# Interface changes in a minibinder against a Rhizobiaceae DUF982 domain-containing protein

Target sequence: MAPLFFDRAAYVRRTSSIEEIACLEEVFDFLDEWPEERRDLAYDTLHAACRKAANGSFPLEAIRRNFELFAKRAGLLVEIESVPRFGPRDRNRTVGN

Starting binder sequence: SPEERERQRQIRETVAGLEKTKAEIEELLRELAEARRAGDKKRAKETHEQIQQLLLKFERLVRMLRNLGAKELAAKYKKELKELRERLREVMAQ

The two are predicted to dock like this:
């Protein structure tokens, strides 16, 4: 079965570092680490969409976009200017480098 | 089988890359702490950026281990990645 990689990675800010989220499995990992007390409707909606994408019944690129919206709402989405040092020219590359 | 021997070789090479990258990050963490203590903002910024680049490289190597089917090794190094990120956070908080 083909890998469930996005056509471009999403980037999220941690306290002092930047994390790359490149595939469905890594979105699941991110959500597993999300604090239980912050698991609201937006969390449940994204998690449910991820399960549908894993079964092939939800578009994978919609997961990347929905994840980016989730991260943006949480103040964690890395903007393009913050990414240029780590590969702004590579925002569309696969992560299997 | 030849395929299994090649996969095992790739796993060993990836682990070697992870250990080398970890050692580089640990050295740069010491350099970052020194630059911050000295008030050398330019060196601290440059060192921090180098650490961030190596953390991304480390992360991509962990992903490679996972793709090679080395799940236990990938889990081990994912935990180490989290520890390195925490070490960076601690240095930046001082």

The site on this DUF982 protein centers on a polar loop (Thr15 to Ser17), the following strand (Ile18 to Glu20) and an acidic helix carrying Glu25, Glu26, Asp29 and Glu33. Target Phe5 offers a nonpolar surface nearby. The 94-residue binder meets the site with its second and third helices. All structures and binding outcomes described here are computed predictions, not measurements.

## p.Leu88Tyr

The predicted effect of p.Leu88Tyr is strongly negative, and the starting design remains the baseline. Leu88, in binder helix 3, rests against target Ser16. With tyrosine, the complex has no reliable modelled arrangement, so new contacts cannot be assigned. The larger ring may not fit against the loop.

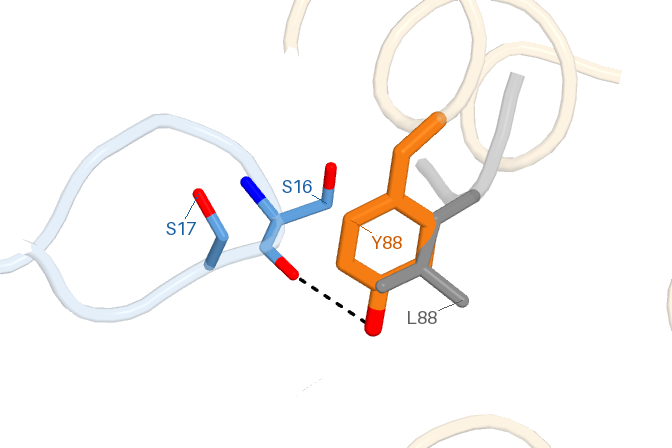
Close-up of p.Leu88Tyr, with the old side chain in gray, the new one in orange, and target Ser16 and Ser17 in blue. Only one of the repeated predictions is pictured each time, with dashes for its possible hydrogen bonds; a bond that most other predictions lack is treated as absent in the text.

## p.His48Met

The change p.His48Met also has a strongly negative predicted effect. His48, in binder helix 2, hydrogen-bonds to the backbone of target Ser16, whereas methionine only grazes that residue. The binder shifts, and its Leu56 loses contact with target Phe86. The hydrogen bond probably helps hold the helix in position.

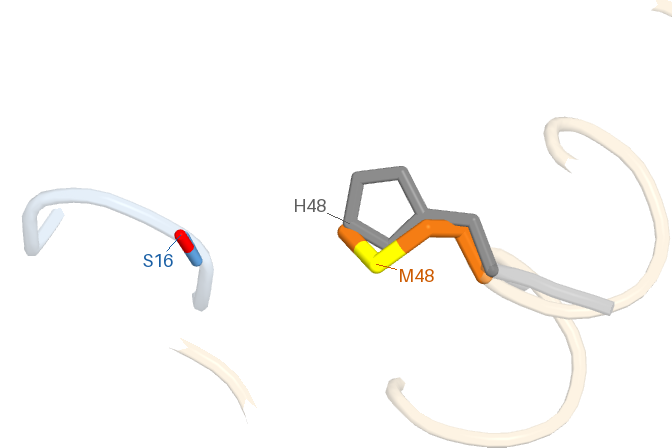
The p.His48Met change beside target Ser16.

## p.Glu59Asn

For p.Glu59Asn the predicted effect is positive, and this variant becomes the baseline. Glu59, in binder helix 2, touches target Glu20 and hydrogen-bonds to its backbone, but lies close to the negative charge of target Glu19. Asparagine instead hydrogen-bonds to target Glu26, while binder Arg63 picks up a bond to the Glu20 backbone. The likely benefit is that a neutral amide removes repulsion and can still form hydrogen bonds.

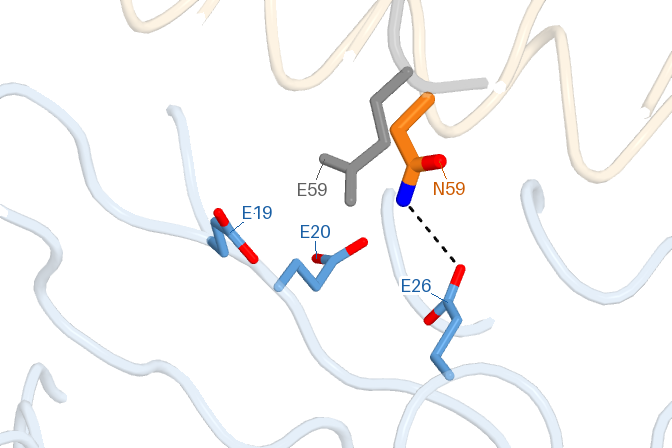
The p.Glu59Asn change with target Glu19, Glu20 and Glu26.

## p.Ile11Val

The predicted effect of p.Ile11Val is neutral, leaving the baseline unchanged. Neither side chain at this position in binder helix 1 keeps a steady contact with the target, which may be why removing one carbon matters little.

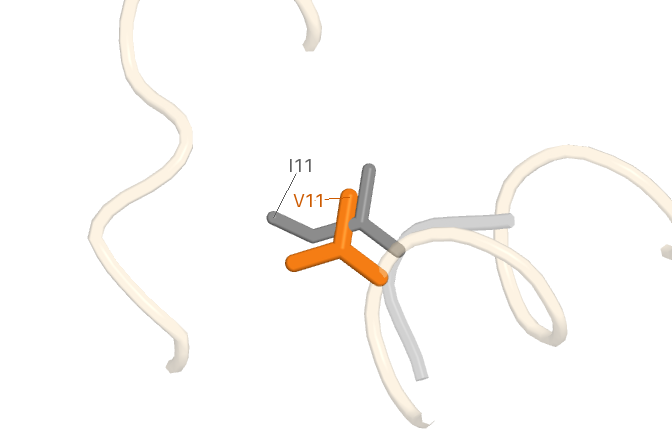
The p.Ile11Val change, with no target residue near enough to draw.

## p.Gln53Met

In binder helix 2, p.Gln53Met is predicted to be neutral and is not kept. In the current baseline, Gln53 lies against target Arg85. Methionine lies against target Phe86 instead, and binder Gln52 loses its packing with target Ile18. This looks like an exchange of contacts with no net benefit.

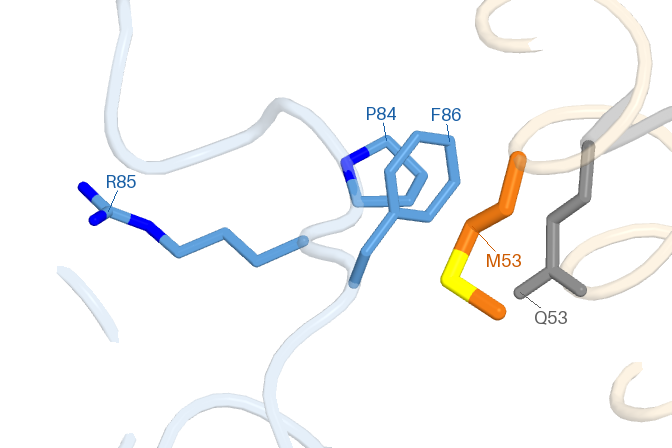
The p.Gln53Met change near target Pro84, Arg85 and Phe86.

## p.Gln52Trp

A strongly negative predicted effect follows from p.Gln52Trp. Gln52, in binder helix 2, fits against target Ser17 and Ile18 and hydrogen-bonds to the Ile18 backbone. The tryptophan variant cannot be placed on the target with confidence. A bulky, rigid ring presumably cannot reproduce the amide's close approach to the strand.

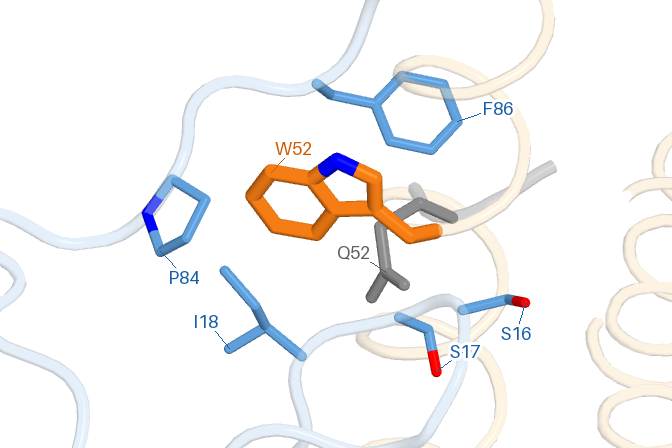
The p.Gln52Trp change among target Ser16, Ser17, Ile18, Pro84 and Phe86.

## p.Arg89Leu

With p.Arg89Leu the predicted effect is negative, so the baseline stands. Both side chains reach from binder helix 3 to touch target Thr15, and binder Arg63 gains a contact with target Ala22. These contacts do not explain the decline, though a purely nonpolar side chain may suit the polar loop poorly.

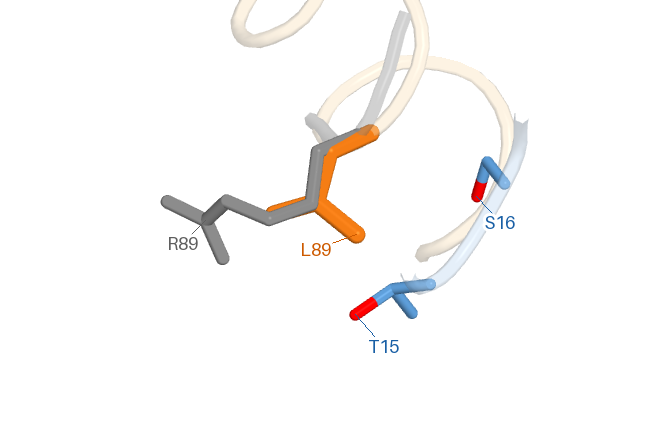
The p.Arg89Leu change beside target Thr15 and Ser16.

## p.Arg63Ile

The prediction for p.Arg63Ile is strongly negative. Arg63, in binder helix 2, touches target Phe5, forms salt bridges with target Glu20 and Glu26, and hydrogen-bonds to the Glu20 backbone. Isoleucine offers only packing, against target Phe5, Cys23 and Glu26. Binder Arg66 gains a salt bridge to target Asp29, apparently too little to replace the lost polar interactions.

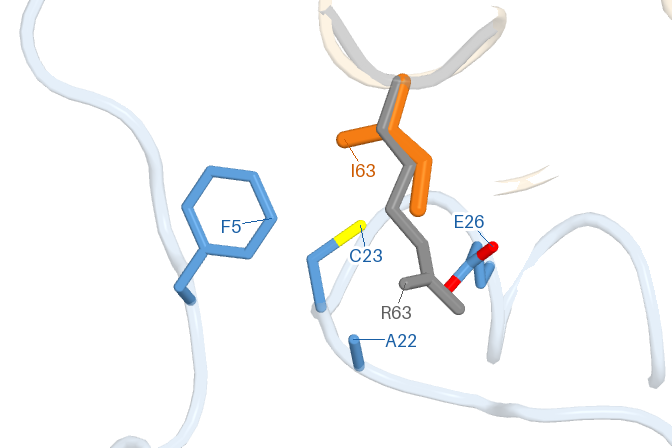
The p.Arg63Ile change with target Phe5, Ala22, Cys23 and Glu26, the old binder overlaid on the new pose.

## p.Arg89Asp

The change p.Arg89Asp has a positive predicted effect and joins p.Glu59Asn in the baseline. Aspartate keeps the contact with target Thr15 and adds hydrogen bonds to both the backbone and side chain of target Ser16. Since arginine and leucine also touch Thr15, these bonds are the likely advantage: a short carboxylate is well suited to accepting them from a loop.

Elsewhere, binder Asn59 moves its hydrogen bond from target Glu26 to the target Glu20 backbone, which binder Arg63 releases. Binder Arg66 gains a salt bridge with target Asp29, and these rearrangements may also contribute.

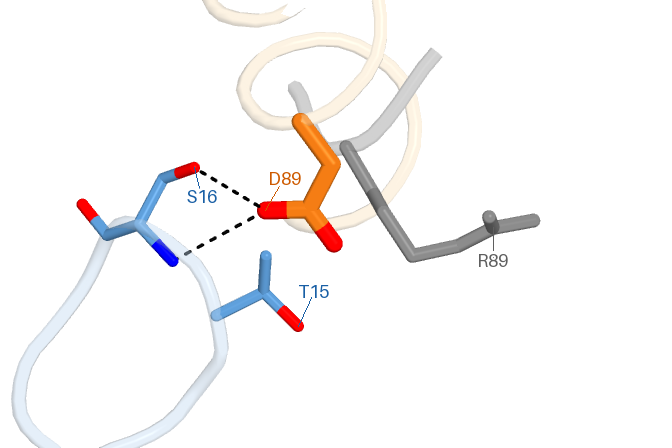
The p.Arg89Asp change beside target Thr15 and Ser16.

## p.Asn67Val

The predicted effect of p.Asn67Val is positive, and the change is carried into the baseline. Asn67, in binder helix 2, touches only target Pro3 at this stage, while valine meets both Pro3 and Phe5. A hydrophobic side chain plausibly suits this nonpolar patch better than an amide, which is costly to remove from water without a hydrogen-bond partner.

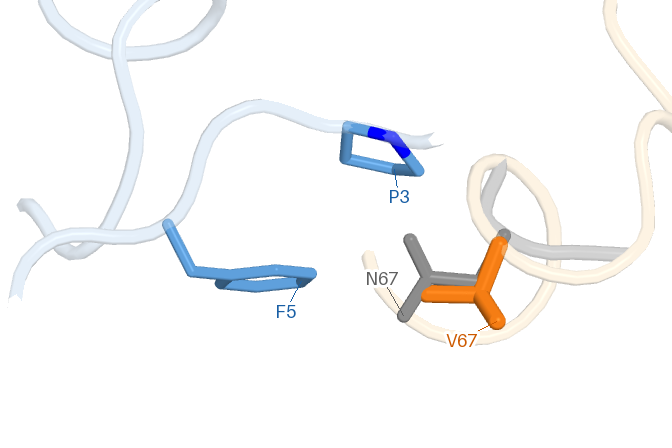
The p.Asn67Val change with target Pro3 and Phe5.

## p.Asn59His

The variant p.Asn59His is neutral in the prediction, so asparagine stays. Histidine gives up the bond to the target Glu20 backbone, leans on target Glu19 and hydrogen-bonds to target Glu26. The tie supports the idea that binder position 59 benefits more from shedding negative charge than from any particular partner.

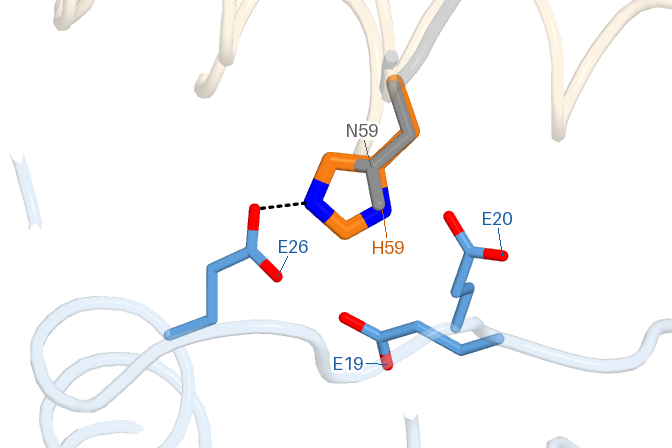
The p.Asn59His change with target Glu19, Glu20 and Glu26.

## p.Lys45Gln

For p.Lys45Gln the predicted effect is neutral, and the baseline holds. Lys45, in binder helix 2, has no lasting target contact. Glutamine reaches Phe86 and Gly87 near the target's C-terminus, but packing outside the main site seems to add little.

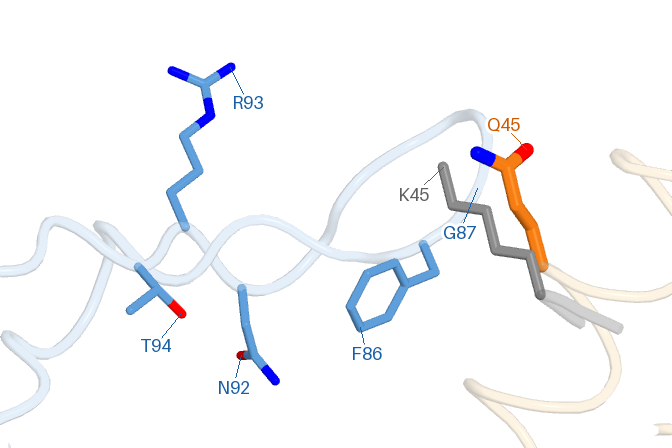
The p.Lys45Gln change near target Phe86, Gly87, Asn92, Arg93 and Thr94.

## p.Arg63Ile alongside Asp89 and Val67

On the updated baseline, p.Arg63Ile has a negative predicted effect. Binder Arg63 now touches target Phe5 and Ala22 and pairs with target Glu20 and Glu26. Isoleucine contacts Phe5 and Glu26 but forms neither salt bridge. The binder shifts, and its Asn59 gains a hydrogen bond to Glu26. A decline on both baselines suggests that the charge matters.

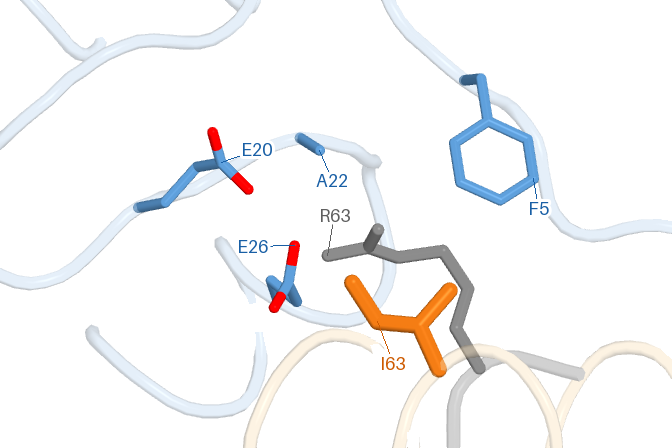
The p.Arg63Ile change with target Phe5, Glu20, Ala22 and Glu26.

## p.Val67Phe

No clear predicted effect comes from p.Val67Phe, and the binder keeps valine. Phenylalanine retains the contact with target Pro3 but loses the one with target Phe5. Nonpolar character may therefore count for more here than that specific contact, and extra bulk brings no evident gain.

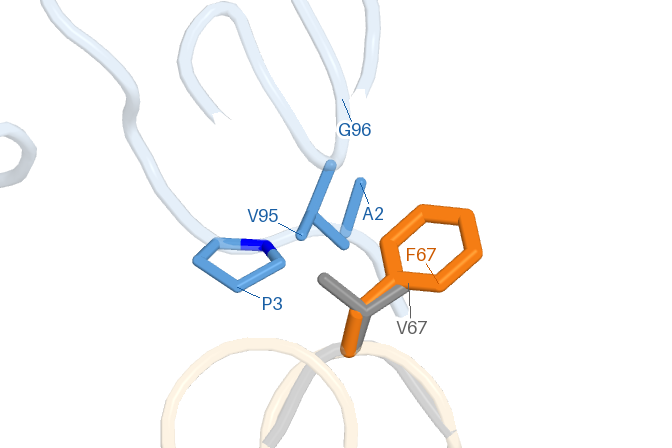
The p.Val67Phe change with target Ala2, Pro3, Val95 and Gly96, the old binder overlaid on the new pose.

## p.Arg87Met

The change p.Arg87Met is predicted to be neutral and is not adopted. Neither residue at this position in binder helix 3 engages the target steadily. Binder Gln53 gains a contact with target Phe86, without apparent benefit.

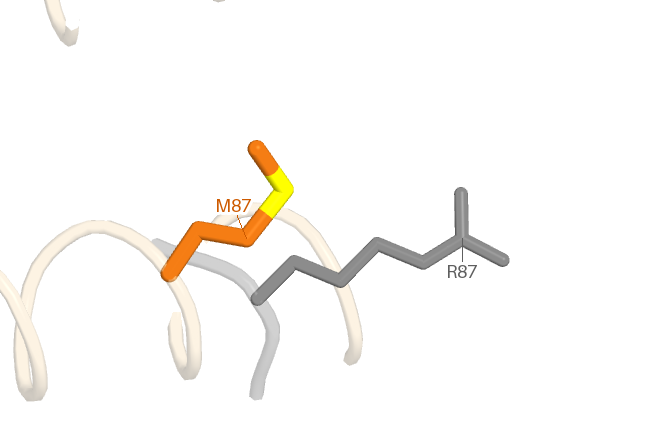
The p.Arg87Met change, with no target residue close enough to show.

## p.Arg63Thr

The predicted effect of p.Arg63Thr is negative, so the binder retains arginine. Threonine still touches target Phe5 and hydrogen-bonds to target Glu26, but the target Ala22 contact and both salt bridges disappear. Binder Arg66 gains a bridge to Glu26, while binder Lys78 loses its bridge to target Asp29. Polarity alone seems a poor substitute for arginine's charge and reach.

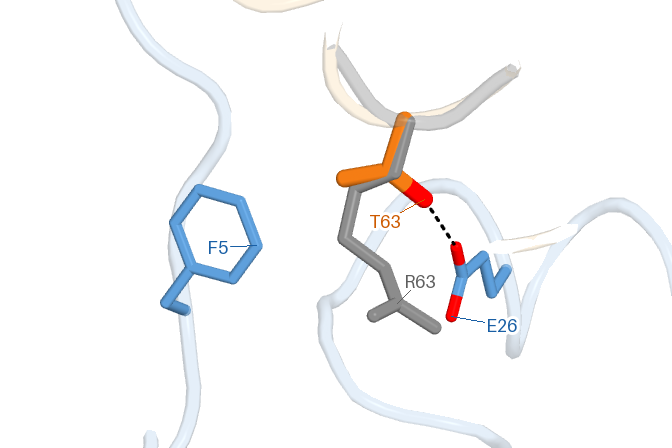
The p.Arg63Thr change with target Phe5 and Glu26, the old binder overlaid on the new pose.

## p.Lys45Trp

With p.Lys45Trp the predicted effect is neutral, and lysine stays. Like lysine, tryptophan finds no stable partner on the target. Taken with the glutamine variant, this suggests that binder position 45 tolerates very different side chains.

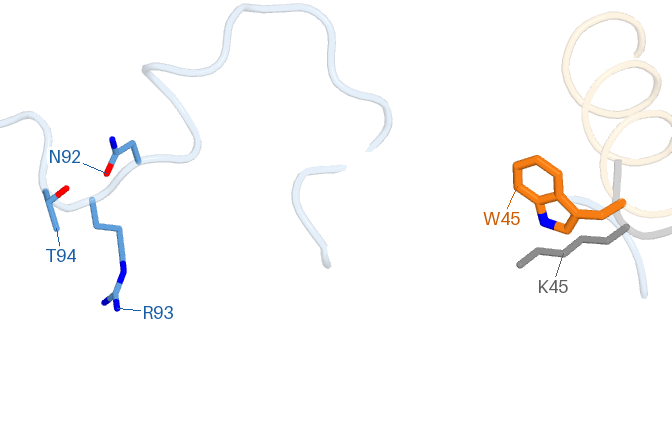
The p.Lys45Trp change near target Asn92, Arg93 and Thr94.

## p.Glu59Asn + p.Asn67Val + p.Arg89Asp

The best design in the series carries p.Glu59Asn + p.Asn67Val + p.Arg89Asp. Relative to the start, their combined predicted effect is strongly positive, and the interface is modelled with confidence.

Final binder sequence: SPEERERQRQIRETVAGLEKTKAEIEELLRELAEARRAGDKKRAKETHEQIQQLLLKFNRLVRMLRVLGAKELAAKYKKELKELRERLDEVMAQ

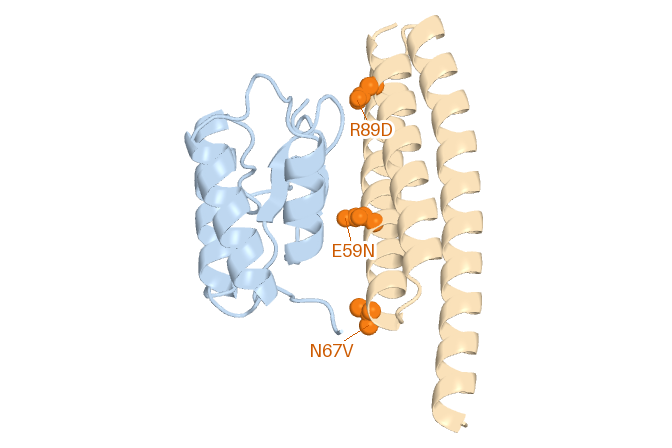
The whole final complex, with the target in pale blue, the binder in pale orange, and side chains that differ from the start as orange spheres.

## What this target wants from a binder

Along the target's Thr15 to Ile18 stretch, the predictions favor polar side chains that hydrogen-bond to the backbone: binder His48, Gln52 and Asp89. Binder Leu88 and Met92 add packing against target Ser16. Methionine at binder position 48, tryptophan at 52 and tyrosine at 88 are strongly disfavored, and leucine at 89 also fares worse.

Facing the acidic surface, the predictions favor arginine at binder position 63 over isoleucine or threonine, and asparagine or histidine at 59 over glutamate. Binder Arg60, Arg66, Lys78 and Arg85 supply further modelled salt bridges, although no variant tests them directly.

Beside target Pro3 and Phe5, the predictions favor a hydrophobic residue at binder position 67, where valine suffices. The changes tried at binder positions 11, 45, 53 and 87 make little predicted difference.